The target is a DUF4365 domain-containing protein from Gemmataceae.

Target sequence: MTPEQQMEQFSLAYVRAVAAAAGVNVARPEVDSDSVDLMFSLKSVRDRLQSPILQAQIKCTAKKIPAGIKPLRFELKLKNYTELIGPRLIPKILIVVCVPPKPANWLTQDEKSLALMHCGYFVSLANRPDTPNERSVTVRLPRENLFSVAKLRALLEPGGLE

The starting design is an 83-residue minibinder: MRLDLGNGYYAEVEIKAKRDENGNIKYFVVRARDVWIADGEEVEDEFENHYYSVENMLDFLLDSYGSPEAAKLILRRAEELLQ

Folding the sequences together gives this model.
Amino acid sequence: MTPEQQMEQFSLAYVRAVAAAAGVNVARPEVDSDSVDLMFSLKSVRDRLQSPILQAQIKCTAKKIPAGIKPLRFELKLKNYTELIGPRLIPKILIVVCVPPKPANWLTQDEKSLALMHCGYFVSLANRPDTPNERSVTVRLPRENLFSVAKLRALLEPGGLE
Amino acid sequence: MRLDLGNGYYAEVEIKAKRDENGNIKYFVVRARDVWIADGEEVEDEFENHYYSVENMLDFLLDSYGSPEAAKLILRRAEELLQ
Repeated sequence: MTPEQQMEQFSLAYVRAVAAAAGVNVARPEVDSDSVDLMFSLKSVRDRLQSPILQAQIKCTAKKIPAGIKPLRFELKLKNYTELIGPRLIPKILIVVCVPPKPANWLTQDEKSLALMHCGYFVSLANRPDTPNERSVTVRLPRENLFSVAKLRALLEPGGLE
Repeated sequence: MRLDLGNGYYAEVEIKAKRDENGNIKYFVVRARDVWIADGEEVEDEFENHYYSVENMLDFLLDSYGSPEAAKLILRRAEELLQ
């Protein structure tokens, strides 16, 4: 497994662990032509409302996170940016999982716990404009958008991306 | 321009207008070098983004560097780009 493949697999595992703890169903597309890595859904709660569905593109970075409230920045390939902007019937977000530089430090564990290092952030780019950038676009992920159990459940509620 | 954002965070931001052969603006360019403190160490990050409109460029810049002092500098420089 290449280092890039290893980061990809770890970030998917990170996101799946959060989704499982949130009680959120996860599916992977058989064919991904829209850069969708995972799909999240909740069971319909009470009426004939369809199960809400959220799509996500998942990325991983070993870049250090700034202290304080400064947003995380991530260089996103233009193709991926283009597929994340604009209105969609099914919402699609970017999730970036932040890991230490060395894979040996991605997990800490003992008999009491397993900790996945360090955190993930998310953003909706639906309201972002088209760009003349040629290869990639640097996007911002707000620090308040920590990818957590509570935030994932909130995203699957009506208006959760607002 | 230099934007001092507090707590050891500052940014060196350059904005430009790329013009076609007739002098009409094709797009705006933002180049930035942000510097901040992470784990007691100074870290820097550089990027370049392009925008079709001054409004989109300003939305990004004001969201990214939204102190009152930074906003004044950003708006002044944008005005200069428009002539």

The target site has a lysine-rich loop from K63 to P71, a loop from R128 to N133, and strands bearing R73 and V137 to R140. The binder meets it mainly with strands 3 and 4 and helix 1. Every structure and binding outcome here comes from computation rather than experiment. Swaps always name binder residues and are made on the best design so far, the working design.

Trial 1 is V43D+N56H. V43 on strand 4 grazes target K64, and N56 on helix 1 rests against target P129. Predicted affinity holds about level, and the working design stays. Both new residues make the same contacts as the old ones, which may be why little changes.

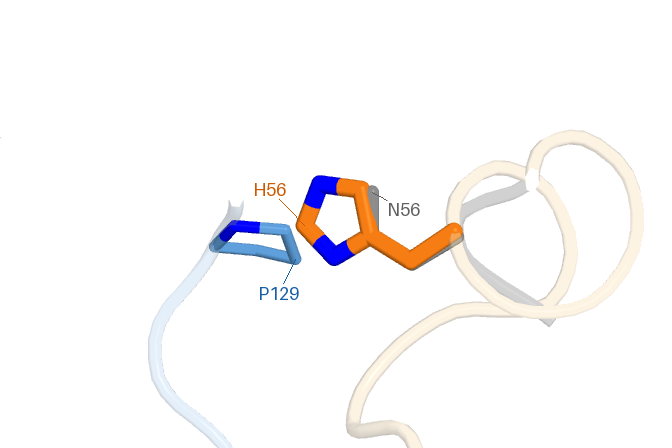
N56H beside target P129, with the old side chain in gray, the new one in orange and the target in blue. Dashes in these pictures mark polar contacts in a single prediction; the text goes by what most predictions agree on, which may be fewer bonds.

Trial 2, F47Y+N49K, alters strand 4, where F47 lies against target R73 and T138 and N49 hydrogen-bonds to the T138 backbone. The pair is predicted to be harmful and is dropped. No reliable pose emerges. Lysine may suit this basic surface poorly, but the swaps cannot be judged separately.

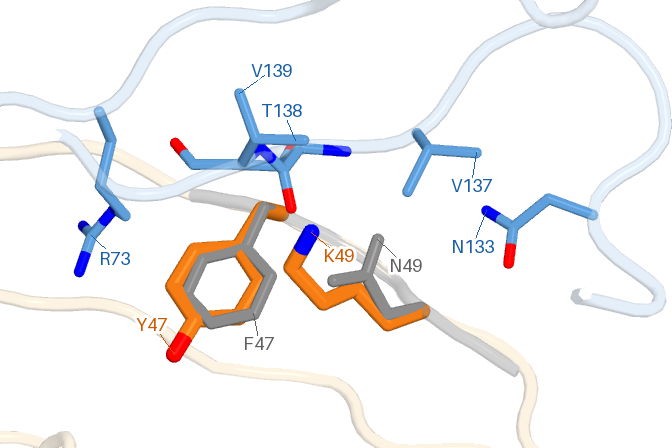
F47Y+N49K laid onto the earlier design's pose, near target R73, N133 and T138.

Trial 3 tests D45E on strand 4, where D45 forms salt bridges with target K63 and R73. The swap is predicted to be harmless but brings no gain and is not kept. E45 still pairs with K63 and now only leans on R73, while binder D34 loses its packing there. Keeping the negative charge probably cushions the change.

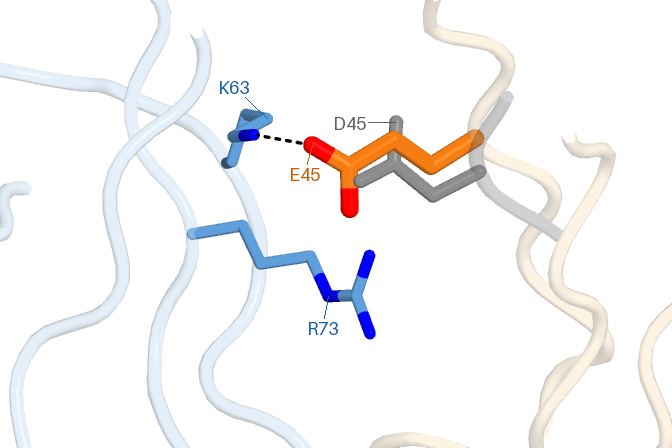
D45E with target K63 and R73.

Trial 4 is N49S, shortening the side chain that bonds to the backbone of target T138. Predicted affinity falls, so N49 stays. The binder's placement becomes uncertain; serine may be too short to make that bond.

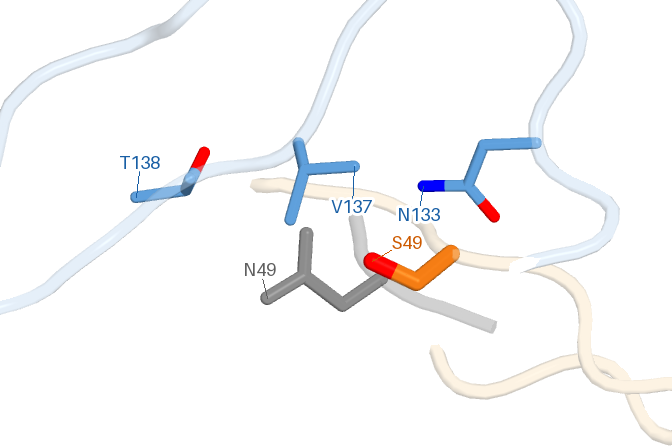
N49S near target N133, V137 and T138.

In trial 5 the swap is H50M, on strand 4. H50 makes backbone hydrogen bonds to target T131 and N133 and sits against P132 and N133. Predicted affinity rises, and M50 enters the working design. Methionine makes the same contacts, so they do not explain the gain.

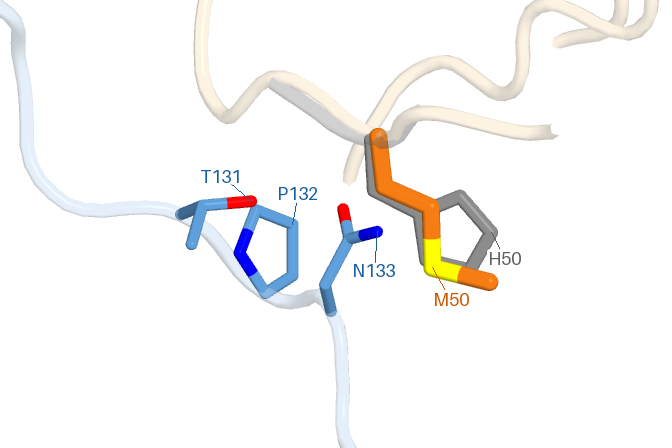
H50M beside target T131, P132 and N133.

Trial 6 combines Y9D+Y27S+Y52R. Y9 on strand 2 touches target K70, Y27 on strand 3 touches target P132, and Y52, in a loop, covers target D130 to P132. The set is computed to be strongly unfavorable and is discarded. There is no dependable pose to inspect. Lost aromatic packing is a plausible cause, though no single swap can be blamed.

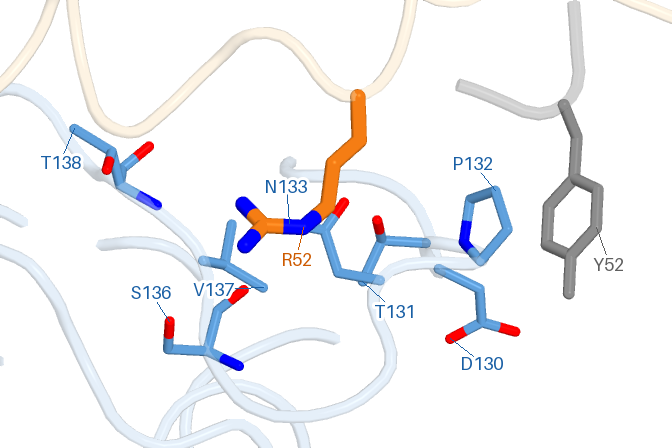
Y52R laid onto the earlier design's pose, near target D130 to N133 and S136 to T138.

Trial 7 is A38V+N56E+G66D. A38 on strand 3 contacts target K64, N56 contacts target P129, and the binder's loop residue G66 has no lasting partner. Together the swaps are predicted to stabilize the complex, and all are kept. V38 reaches target P66 as well as K64, E56 adds a salt bridge to target R128, and D66 remains unengaged. Binder D59 now pairs with target R140, and binder F60 meets target T138. Fuller packing and better charge matching could both contribute.

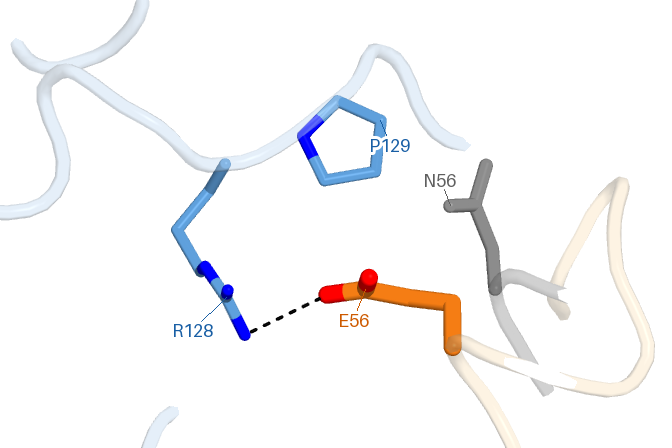
N56E with target R128 and P129.

Trial 8, V38Y, replaces the valine lying against target K64 and P66. It is computed to be favorable and is carried forward. Y38 keeps only the K64 contact, but binder Y9 picks up target P66. Binder N49 gains a hydrogen bond to target N133 as binder E48 loses its backbone bond there. The benefit may come from a small resettling of the interface.

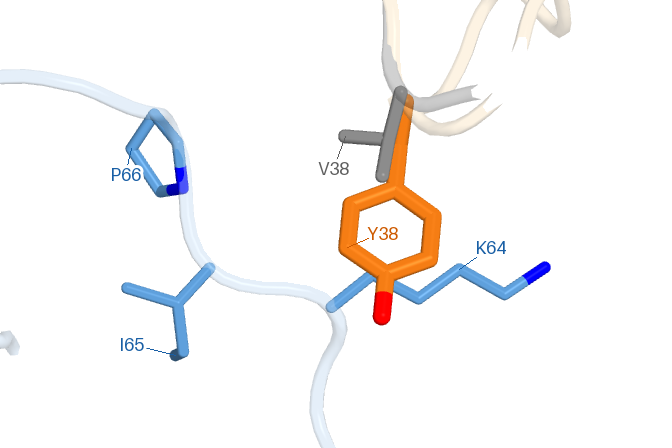
V38Y beside target K64, I65 and P66.

Trial 9 is Y52V+D59Y. Y52 spans target D130 to P132, and D59 on helix 1 forms salt bridges with target R128 and R140. Predicted affinity falls sharply, and neither swap is kept. V52 reaches only P132, Y59 merely brushes the arginines, and binder M50 loses its backbone bond to target T131. Reduced loop coverage and lost charge pairing are both likely costs.

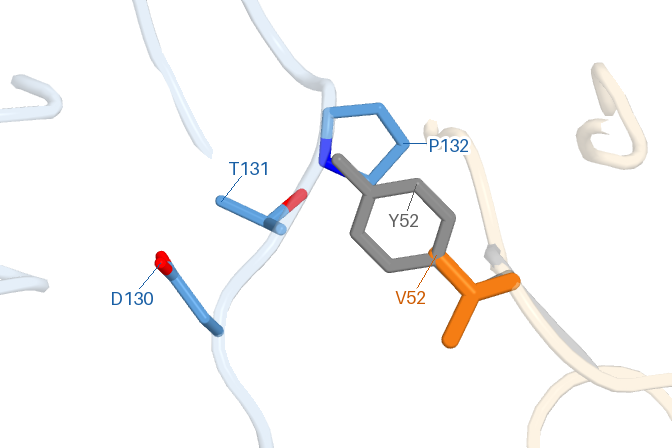
Y52V with target D130, T131 and P132.

Trial 10 repeats N49S on the current working design, where N49 bonds to target N133 and the T138 backbone and also presses against T138. The swap is predicted to be very harmful and is set aside. S49 scarcely reaches either residue, and binder F47 slips off T138, suggesting that side-chain length matters here.

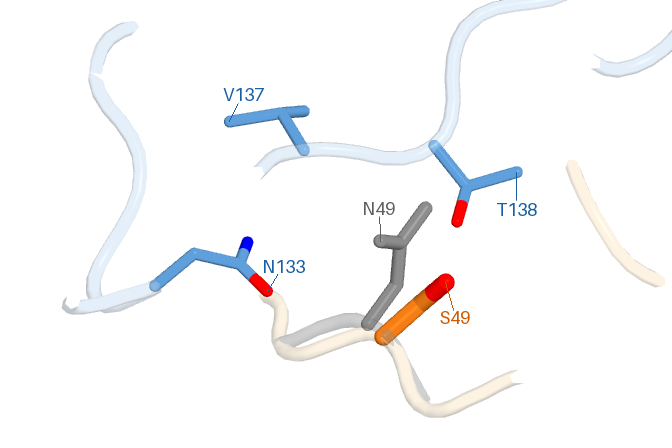
N49S with target N133, V137 and T138.

Trial 11, N49L, puts a nonpolar side chain of similar size in place of the amide bonded to target N133 and T138. This is predicted to destabilize the complex greatly, and N49 remains. L49 touches T138 without hydrogen bonding, and binder F47 and F60 both lose contact with T138. The position appears to need asparagine's polarity as well as its reach.

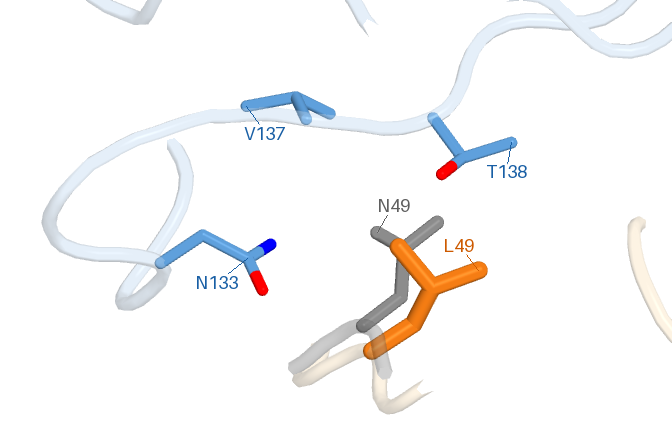
N49L with target N133, V137 and T138.

Trial 12 is Y9W+M50H. Y9 lies against target P66 and K70, while M50 runs along target T131 to N133. The pair is predicted to be helpful and joins the working design. W9 shifts to target I69, and H50 keeps methionine's contacts. Binder W36 gains a hydrogen bond to the backbone of target K64 and packing with I65 and I69. Since histidine earlier ranked below methionine, a closer fit around the tryptophans is a plausible explanation, but Y9W is not tested alone.

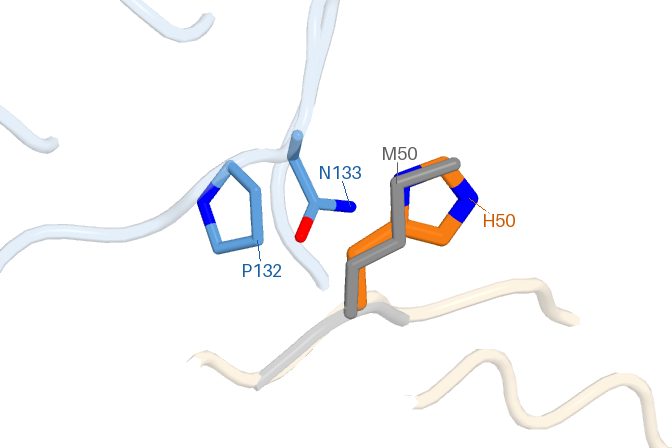
M50H beside target P132 and N133.

Trial 13 applies W36V+E41V+Y52F. W36 on strand 3 holds target K64, I65, P66 and I69, E41 on strand 4 pairs with target K64, and Y52 covers target D130 to P132. Predicted affinity falls steeply, leaving the working design unchanged. V36 retains only P66 and I69, V41 loses the salt bridge, and binder Y38 comes away from target I65 and P66. F52 packs as tyrosine does, so the loss may center on the lysine-rich loop, though binder N49 also loses its bond to target N133.

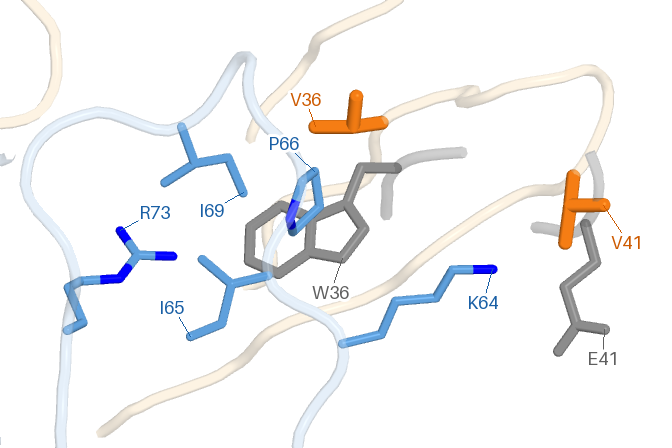
W36V+E41V near target K64, I65, P66 and I69.

Trial 14 is S64E, on helix 1, where S64 now only skims target K70, P71 and R140. The swap is computed to be highly unfavorable and is not adopted. E64 does form salt bridges with target R73 and R140. However, binder W9 trades target I69 for K70, and binder W36 loses its target K64 bond and I65 packing. The new charge pairs seem to come at the expense of a more valuable fit.

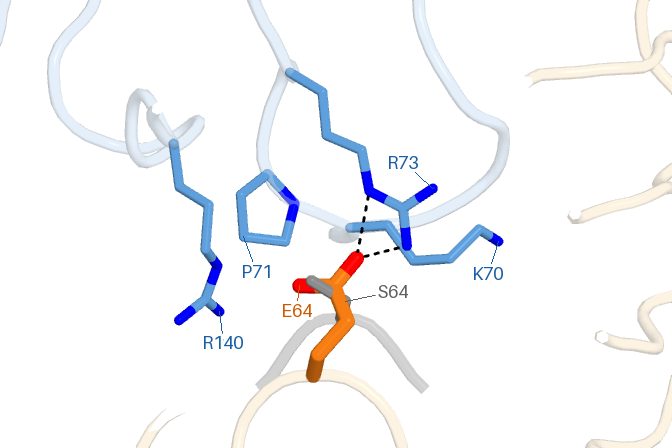
S64E among target K70, P71, R73 and R140.

Trial 15, F47Q, exchanges the ring lying on target R73 and T138 for a flexible amide. Predicted affinity falls by a wide margin, so F47 stays. The variant cannot be placed with confidence; a flat, nonpolar face is probably needed here.

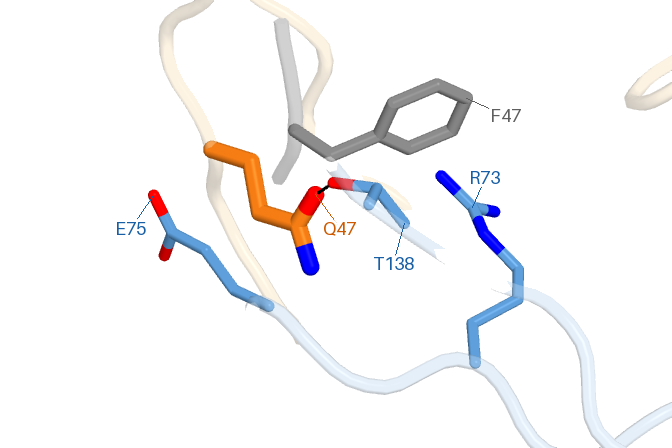
F47Q near target R73, E75 and T138.

Trial 16 is D34A+E56K. D34 on strand 3 forms a salt bridge with target R73, while E56 pairs with target R128 and touches P129. The swaps are predicted to destabilize the complex severely and are dropped. No trustworthy pose results. Removing acids and adding a lysine opposite arginines likely spoils the charge match, although each swap's share is unknown.

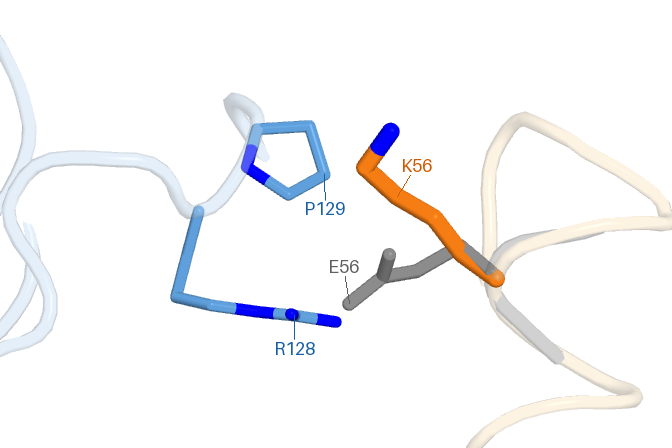
E56K laid onto the earlier design's pose, beside target R128 and P129.

Trial 17 is F60Y+I74L. F60 on helix 1 nestles among target R73, T138, V139 and R140, whereas I74 on helix 2 has no persistent target contact. The pair is predicted to be harmful and is not kept. Y60 touches only the arginines, L74 stays off the interface, and binder D59 loses its bridge to R140, though binder D63 gains one to target K70. The added hydroxyl may fit poorly, but an effect of L74 on the fold cannot be excluded.

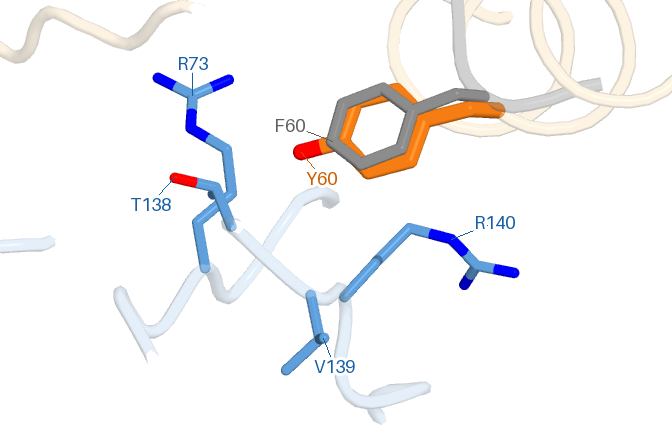
F60Y among target R73, T138, V139 and R140.

The best design overall is the one from trial 12, carrying Y9W+A38Y+N56E+G66D relative to the start. Its predicted affinity is far higher than the starting design's, and its interface is modelled with confidence.

Final sequence: MRLDLGNGWYAEVEIKAKRDENGNIKYFVVRARDVWIYDGEEVEDEFENHYYSVEEMLDFLLDSYDSPEAAKLILRRAEELLQ

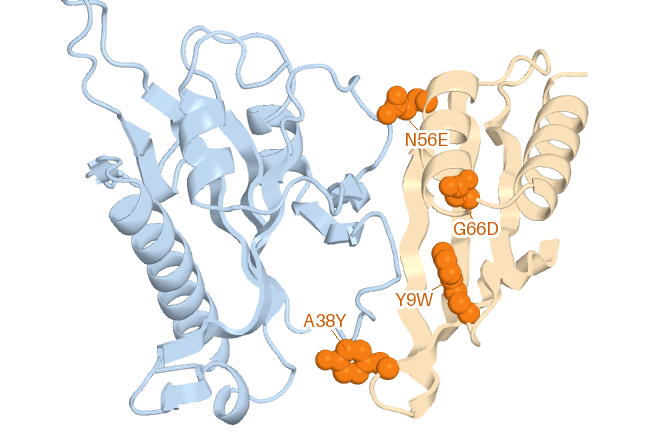
The final complex, with the target in pale blue, the binder in pale orange and side chains that differ from the start as orange spheres.

The predictions favor a binder that meets this basic, proline-rich site with acids and aromatic rings. At the center, they favor phenylalanine at binder positions 47 and 60, against target R73 and T138, and asparagine at binder position 49 for its hydrogen bonds. Large aromatics at binder 9, 36 and 38 cover the target loop from K64 to I69, while binder Y27 and Y52 meet the loop around target P132. Binder position 50 bonds to that loop through the backbone and accepts histidine or methionine.

Around these, the favored acids are binder D34, E41 and D45, facing target K63, K64 and R73, and binder E56, D59 and D63, facing target R128 and R140. Glutamate is also tolerated at binder position 45. The predictions disfavor shortening N49 or making it nonpolar, making position 47 polar, and combinations that strip away interface rings or paired acids. They also disfavor glutamate at binder position 64, where extra salt bridges come with poorer tryptophan contacts.